Q: The target is a DUF3783 domain-containing protein from core chlorophytes, possibly just one domain of it.

Target sequence: MVRIDTDSSGGLGGTTENVFGPLAVLVVGFLPEEYQAFRAMMVDIEADMVKVVPCSKALLAGSLQQAMESEYPQYEQPPLGQRRALFLSGMYGSEVVELIAAYREAGLPPCAFAAAVPNNWQRNVKELSEAVWRDHAAMMAKQQQQPGGIEDSY

Starting minibinder: DEEDEKEYEELLDEMEKLYNEVVKNSINFSELAEKKFDEFIEKHSDLIRKNLKRFKKRREERERRR

Predicted structure:
């Protein structure tokens, strides 16, 4: 069970309760070369203390908690058609933003990002991955239809 | 370079605020959250790129203060 750290809240207005889960990243749907490149990225930014969990078929069948708490599962090639997703656990908000930035700088293929939170901790990994991808795909479609949305500031 | 570190420390605070806003309003990265992350990262890309390699050091310092 994860403790929410409130000791640093005085500097940031008491929102550190959003740090949830063990320090880990669940990697879903990455082909062998993609997984290796992601691992290399994590080493390159000196984030190798973060447990990297490759999502196997067995882990897809379980809860997010079970996957994040697994002890060093071996890489297994994902099922055909499994979309790429990264679930981020136990990170401070700045660390999440930095990881996303590093991911883009490394030129890795597009994936959906999500954070582990109390609300999704007990949910099935396959279900979560499909939901996260569905939201991500809808987002991409809207941005293509509305390329000027970022510039619409009055 | 030490001035870049100070500037980056302030940027880390801004990252924290952005993330907390996103998580409070969504369990996943919604359209608005992803757009805000993209805009933030693009705006500060040079400073972020210079500072990405200190993840472990910053985590250790933050955990030491707890």
């Amino acid at each position: 069970m994860v403790r929410i750290d409130t000791d640093s809240s005085g500097g940031l207005g008491g929102t550190t309760e959003n740090v949830f889960g063990p320090l880990a990243v669940l990697v879903v749907g990455f082909l062998p070369e993609e997984y290796q490149a992601f691992r290399a990225m994590m080493v390159d930014i000196e984030a190798d203390m973060v447990k990297v969990v490759p999502c196997s078929k067995a882990l897809l069948a379980g809860s997010l908690q079970q996957a994040m708490e697994s002890e060093y599962p071996q890489y297994e090639q994902p099922p055909l058609g499994q979309r790429r997703a990264l679930f981020l656990s136990g990170m401070y908000g700045s660390e999440v933003v930095e990881l996303i930035a590093a991911y883009r700088e490394a030129g890795l293929p597009p994936c959906a990002f999500a954070a582990a939170v109390p609300n999704n901790w007990q949910r099935n990994v396959k279900e979560l991955s499909e939901a996260v991808w569905r939201d991500h795909a809808a987002m991409m479609a809207k941005q293509q239809q509305q390329p000027g949305g970022i510039e619409d500031s009055y | 370079d030490e001035e870049d570190e100070k500037e980056y420390e302030e940027l880390l605070d801004e990252m924290e605020k952005l993330y907390n806003e996103v998580v409070k309003n969504s369990i996943n990265f919604s359209e608005l959250a992803e757009k805000k992350f993209d805009e933030f990262i693009e705006k500060h890309s040079d400073l972020i790129r210079k500072n990405l390699k200190r993840f472990k050091k910053r985590r250790e310092e933050r955990e030491r203060r707890r």

All structures and binding outcomes here are computed predictions, not measurements.

The first trial is E16Q/R54Q/E63D. Binder Glu16 hydrogen-bonds to the backbone of target Gly93 and Ser94, Arg54 grazes target Ile45 and Glu46, and Glu63 hydrogen-bonds to target Tyr92. What happens?

A: Predicted binding is essentially unchanged, so the starting design remains the running best. Gln16 keeps the backbone bonds, suggesting they need no negative charge. The shorter Asp63 only brushes target Tyr92.

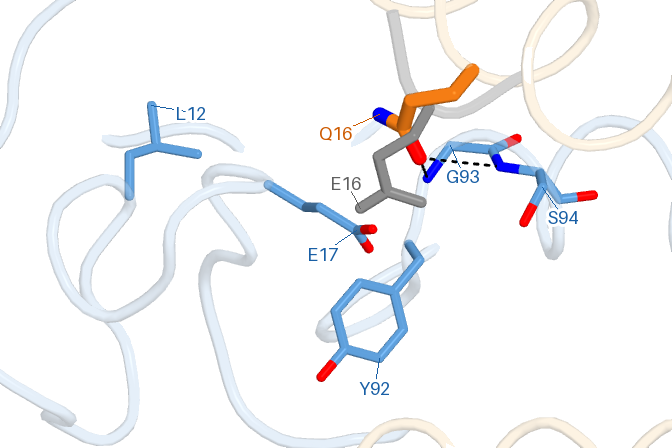
Close-up of E16Q near target Gly93 and Ser94, with the old side chain gray, the new one orange and target residues blue. Only one of the repeated predictions is pictured each time, with dashes for its possible hydrogen bonds; only those that persist from model to model count as bonds in the text.

Q: What about E16P/E34G? Binder Glu16 has those backbone bonds, while Glu34 has no lasting target contact.

A: This ranks lower. The binder repositions, and Pro16 meets target Leu12 instead of Gly93 and Ser94. Proline may distort the first helix, though Gly34 could also loosen its loop.

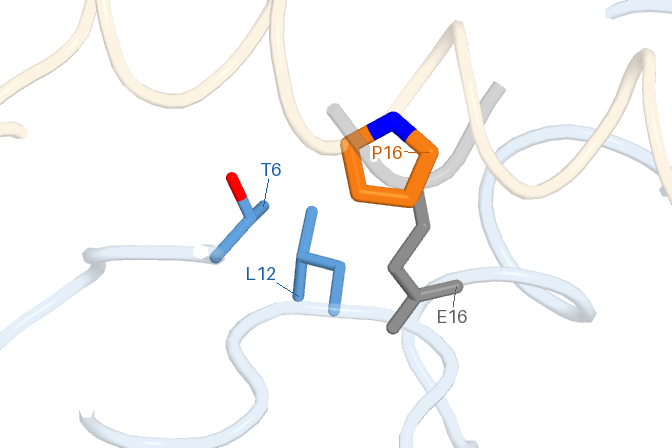
E16P with target Thr6 and Leu12, the old binder overlaid on the new pose.

Q: And E16M/R62W, replacing the same glutamate and binder Arg62, which rests against target Tyr92?

A: Predicted binding is reduced. Met16 touches target Gly93, Ser94 and Val97, and Trp62 touches Tyr92, Ser94 and Glu95. But the binder moves, and its Met15 leaves target Ser94 and Glu98. The new hydrophobic contacts may come at the expense of the original fit.

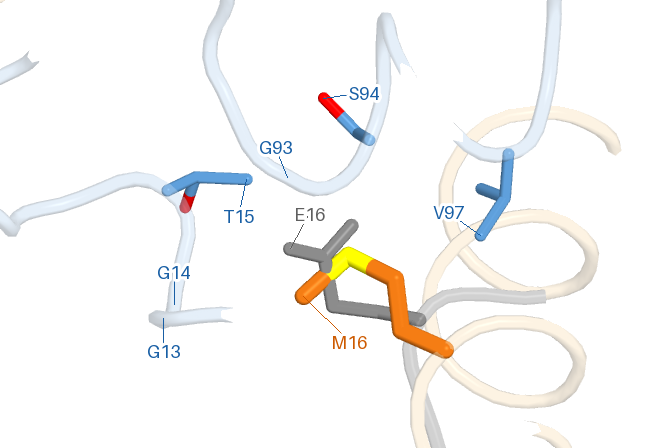
E16M with target Gly93, Ser94 and Val97, the old binder overlaid on the new pose.

Q: Next is Y8R/E16T/L52E. Besides Glu16, it replaces binder Tyr8, hydrogen-bonded to target Glu98, and Leu52, lying against target Glu98 and Ala102.

A: It ranks far worse. No reliable placement emerges, so new contacts cannot be read. A glutamate beside target Glu98 might be repelled, but any of these substitutions could be responsible.

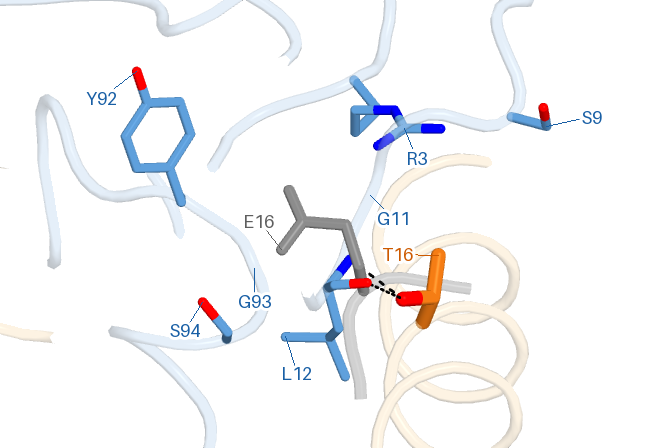
E16T with target Leu12, Tyr92, Gly93 and Ser94.

Q: What does A33S do alone? Binder Ala33 sits in a loop, making no consistent contact with the target.

A: It ranks higher and becomes the running best. Ser33 makes no consistent contact either, and although binder Arg59 now lies against target Glu95, the contacts do not really explain the gain.

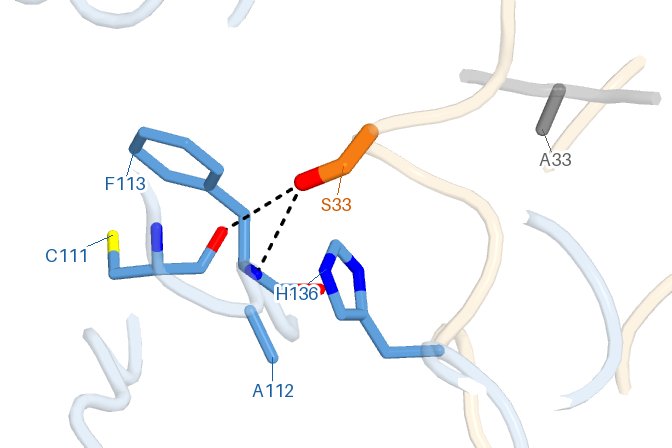
A33S with target Phe113 and His136, the old binder overlaid on the new pose.

Q: On that design, how does S45R/K56R fare? Binder Ser45 makes no stable target contact. Lys56 touches target Met49 and pairs its backbone with that of Glu46.

A: Predicted binding is improved, and both substitutions carry forward. Arg45 forms a salt bridge with target Glu105. Arg56 keeps the old contacts and adds a salt bridge to target Asp48. Long, positive side chains plausibly suit these acidic patches, though their contributions cannot be separated.

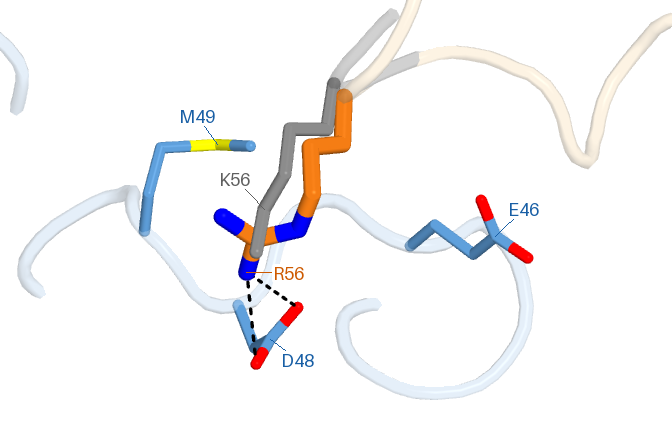
K56R with target Glu46, Asp48 and Met49.

Q: Then comes I27V/F37W/R54L. Binder Ile27 skims target Asn119, Phe37 sits against target Val97 and Ile100, and Arg54 lightly touches target Ile45 and Glu46.

A: The design ranks much lower. In a changed pose, Val27 pairs with the backbone of target Ala115, Trp37 extends to Arg104, and Leu54 moves to Ser94 and Glu98. Binder Tyr8 loses its bond to target Glu98. Tryptophan may be too bulky here, but it is not tested alone.

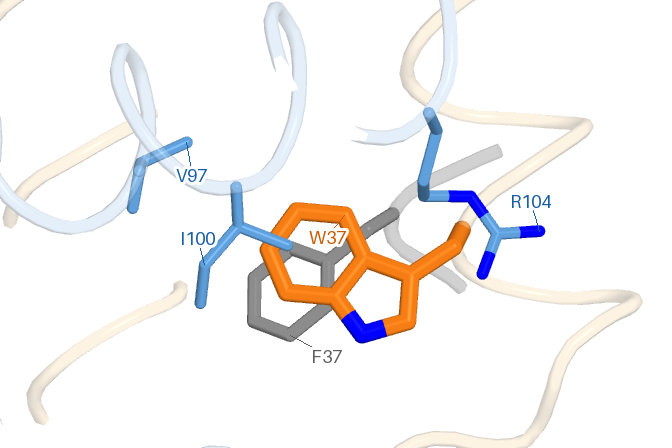
F37W with target Val97, Ile100 and Arg104, the old binder overlaid on the new pose.

Q: What of E16D/E31S/K35E? Binder Glu16 bonds to target Gly93 and Ser94, Glu31 just reaches target Asp135, and Lys35 leans on target Met139.

A: This ranks better and is the new running best. Asp16 keeps the backbone bonds, Ser31 hydrogen-bonds to target Asp135, and Glu35 touches target Met139, Lys142 and Gln143. Binder Ser30 and Leu32 also gain backbone bonds to target Ala115 and Phe113. Removing a negative charge near Asp135 may let the loop settle along that target strand.

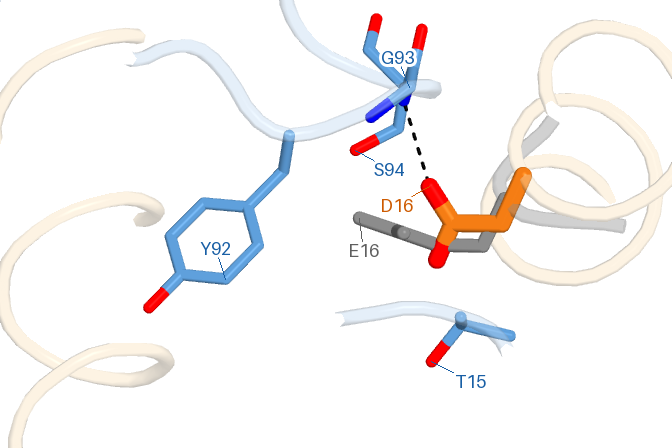
E16D with target Tyr92, Gly93 and Ser94.

Q: How about R49D/E63Y? Binder Arg49 has a salt bridge to target Glu105, and Glu63 hydrogen-bonds to target Tyr92.

A: Predicted binding is sharply reduced. Asp49 loses contact, Tyr63 turns to target Leu23 and the Gly90 backbone, and the binder sits differently. Reversing the charge facing Glu105 is a likely cause, though Tyr63 may share the blame.

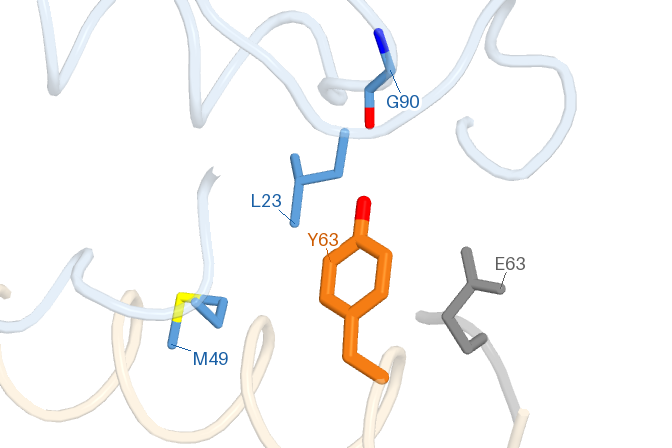
E63Y with target Leu23, Met49 and Gly90, the old binder overlaid on the new pose.

Q: And S30Y/E34S? Binder Ser30 pairs with the backbone of target Ala115 and touches Val117, while Glu34 grazes target Met139.

A: The pair ranks higher and joins the running best. Tyr30 keeps the backbone bond and spreads across target Val117, Asn120, Leu128 and Val132. Ser34 stays marginal. An aromatic ring covering this largely hydrophobic patch is the likelier explanation, although neither substitution is isolated.

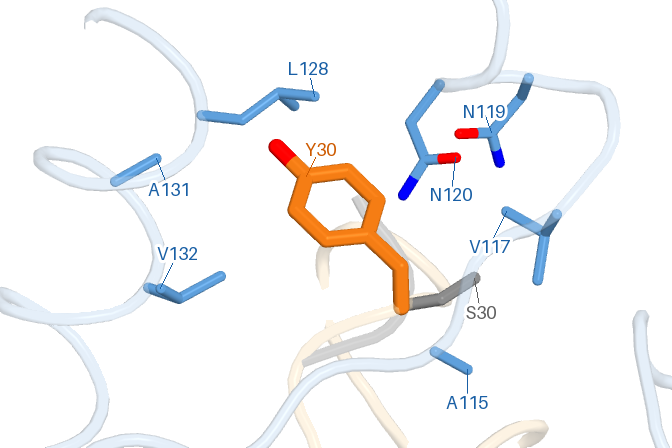
S30Y with target Ala115, Val117, Asn120, Leu128 and Val132.

Q: What follows from R59L? Binder Arg59 touches target Leu23 and Tyr92, hydrogen-bonds to the Gly90 backbone and forms a salt bridge with Glu95.

A: It ranks worse. Leu59 touches only target Met49, and binder Phe55 loses target Met49 and Val50. This site appears to need arginine's reach and polar tip, which leucine lacks.

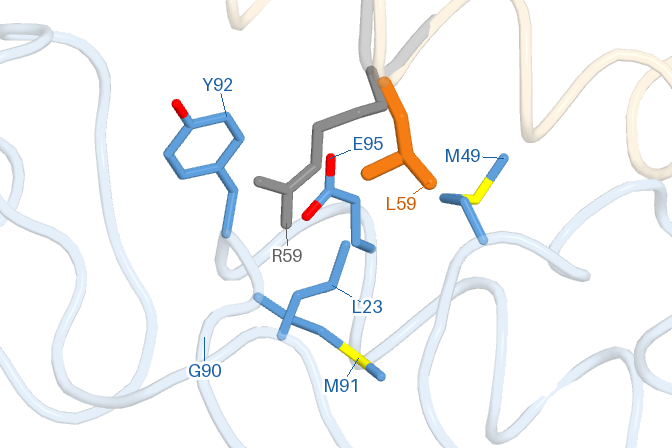
R59L with target Leu23, Met49, Gly90, Tyr92 and Glu95.

Q: Consider D38L/R62W. Binder Asp38 has a salt bridge to target Arg104, and Arg62 lies along target Tyr92 and hydrogen-bonds to Ser94.

A: Predicted binding is reduced. Leu38 touches target Arg104 and Met139, and Trp62 stays against Tyr92, but both polar links disappear, as does binder Glu63's bond to Tyr92. Nonpolar contact seems a poor replacement for them.

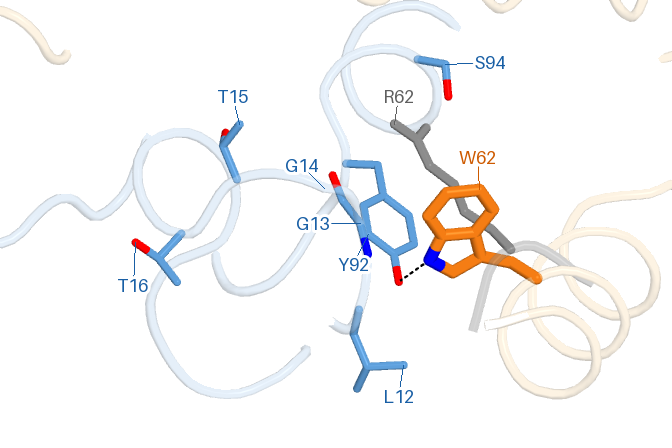
R62W with target Tyr92 and Ser94.

Q: What about M15T/I48L? Binder Met15 covers target Ser94, Val97 and Glu98, while Ile48 brushes target Ala101.

A: This ranks far lower. Thr15 no longer reaches target Glu98, binder Asp16 loses its bond to target Gly93, and Leu48 remains peripheral. Threonine, short and less comfortable in a helix, is the likelier cause.

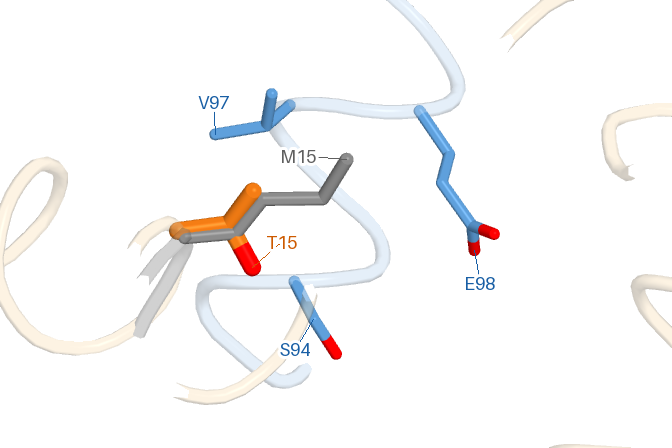
M15T with target Ser94, Val97 and Glu98.

Q: And I41M, where binder Ile41 nestles against target Ile100, Ala101 and Arg104?

A: The ranking holds about level, and the running best keeps isoleucine. Met41 touches the same residues, so this spot seems to accept either hydrophobic shape.

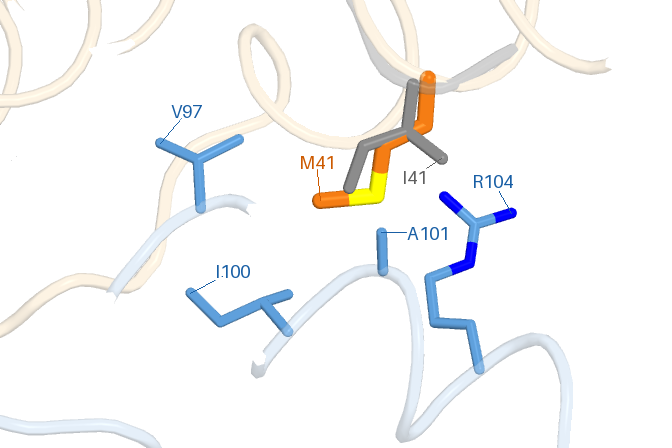
I41M with target Ile100, Ala101 and Arg104.

Q: How does S34D/E63D do? Binder Ser34 skims target Met139, and Glu63 rests on and hydrogen-bonds to target Tyr92.

A: It ranks far worse. Asp34 still skims Met139, Asp63 loses the target, and the binder moves, breaking its Tyr8 and Met15 contacts with target Glu98. E63D was tolerated in the first trial, so Asp34 or the changed background may matter. The contacts leave this unresolved.

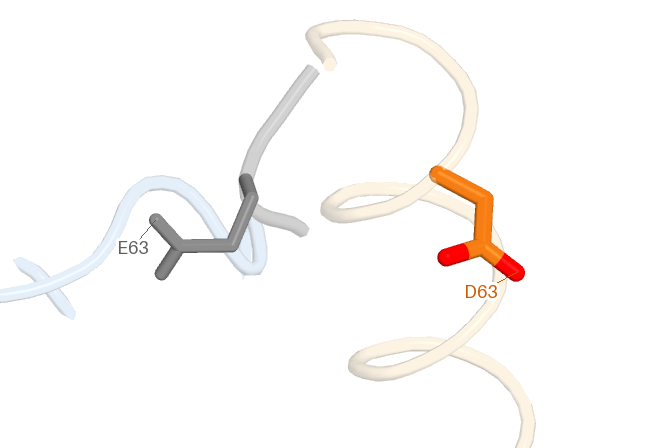
E63D with the old binder overlaid on the new pose and no target residue near enough to draw.

Q: Next is D16K/S33A. Binder Asp16 bonds to the backbone of target Gly93 and Ser94, and Ser33 now lies against target Asp135, His136 and Met139.

A: Predicted binding is about unchanged, and neither substitution is kept. Lys16 trades the backbone bonds for contact with target Glu17, while Ala33 still touches Asp135 and Met139. Those bonds and the serine may be dispensable in this design, unless the changes offset each other.

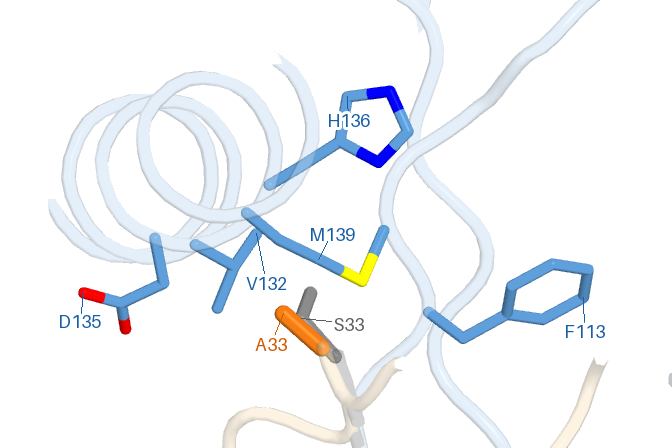
S33A with target Asp135, His136 and Met139.

Q: What about K24L/R62D? Binder Lys24 has no regular target contact, and Arg62 engages target Tyr92 and Ser94.

A: The design ranks lower. Leu24 also stays clear of the target, while Asp62 hardly reaches Tyr92 and loses the Ser94 bond. That points to the short, acidic replacement at position 62, without proving it.

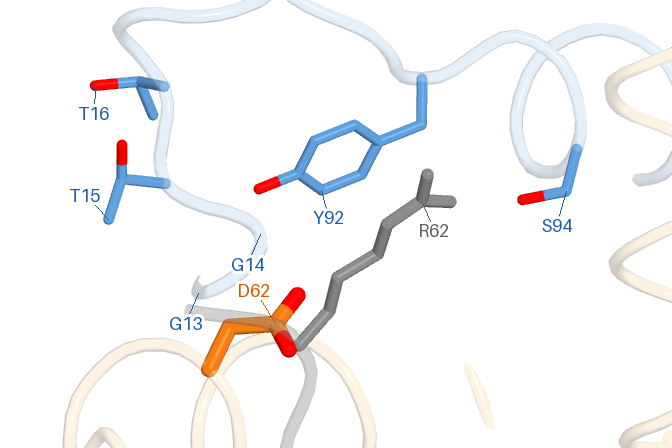
R62D with target Tyr92 and Ser94.

Q: And E35H/R56I/R62S? Binder Glu35 touches target Gln143. Arg56 contacts target Glu46 and Met49 and has a salt bridge to Asp48, and Arg62 again engages target Tyr92 and Ser94.

A: Predicted binding is reduced. His35 gains hydrogen bonds to target Gln143 and the Met139 backbone, but Ile56 loses the salt bridge and the Glu46 backbone bond, and Ser62 loses contact. Giving up the arginines probably outweighs what histidine adds.

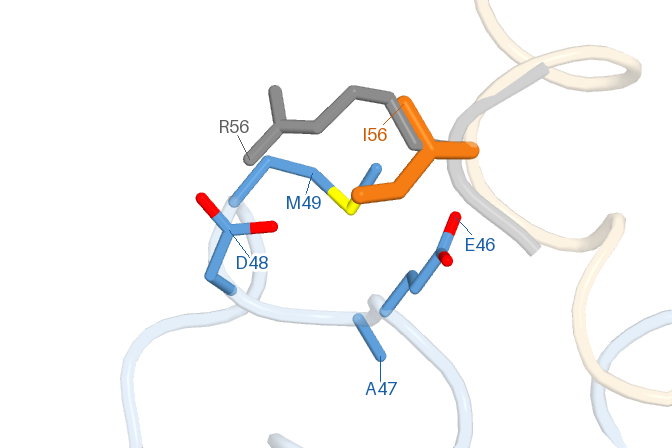
R56I with target Glu46, Asp48 and Met49.

Q: Which design is best overall?

A: The one carrying E16D/S30Y/E31S/A33S/E34S/K35E/S45R/K56R. It ranks far higher than the start, and its interface is predicted with confidence.

Final sequence: DEEDEKEYEELLDEMDKLYNEVVKNSINFYSLSSEKFDEFIEKHRDLIRKNLKRFRKRREERERRR

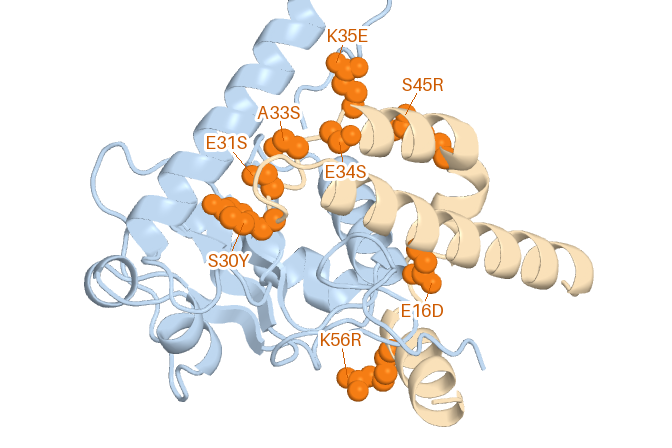
The whole final complex, with the target pale blue, the binder pale orange and side chains that differ from the start as orange spheres.

Q: What does this target want from a binder?

A: The predictions favor a hydrophobic center, with binder Met15, Phe37 and Ile41 covering the target helix around Val97, Ile100 and Ala101. Methionine serves equally at position 41. They also favor a binder loop whose backbone pairs with target Phe113 and Ala115, with aromatic Tyr30 over target Val117, Leu128 and Val132, and small, polar Ser31 beside target Asp135.

Around these, long positive side chains are preferred: binder Arg45 and Arg49 for target Glu105, Arg56 for Asp48, Arg59 for Glu95, and Arg62 along Tyr92. Binder Asp38 complements target Arg104. Position 16 accommodates glutamate, glutamine, aspartate or lysine, though designs with proline, methionine or threonine there rank lower.

The predictions argue against replacing those arginines with short, acidic or hydrophobic residues, shortening Met15, or enlarging Phe37. Of these warnings, only the one for Arg59 rests on a lone substitution, and the others are inferred from combinations.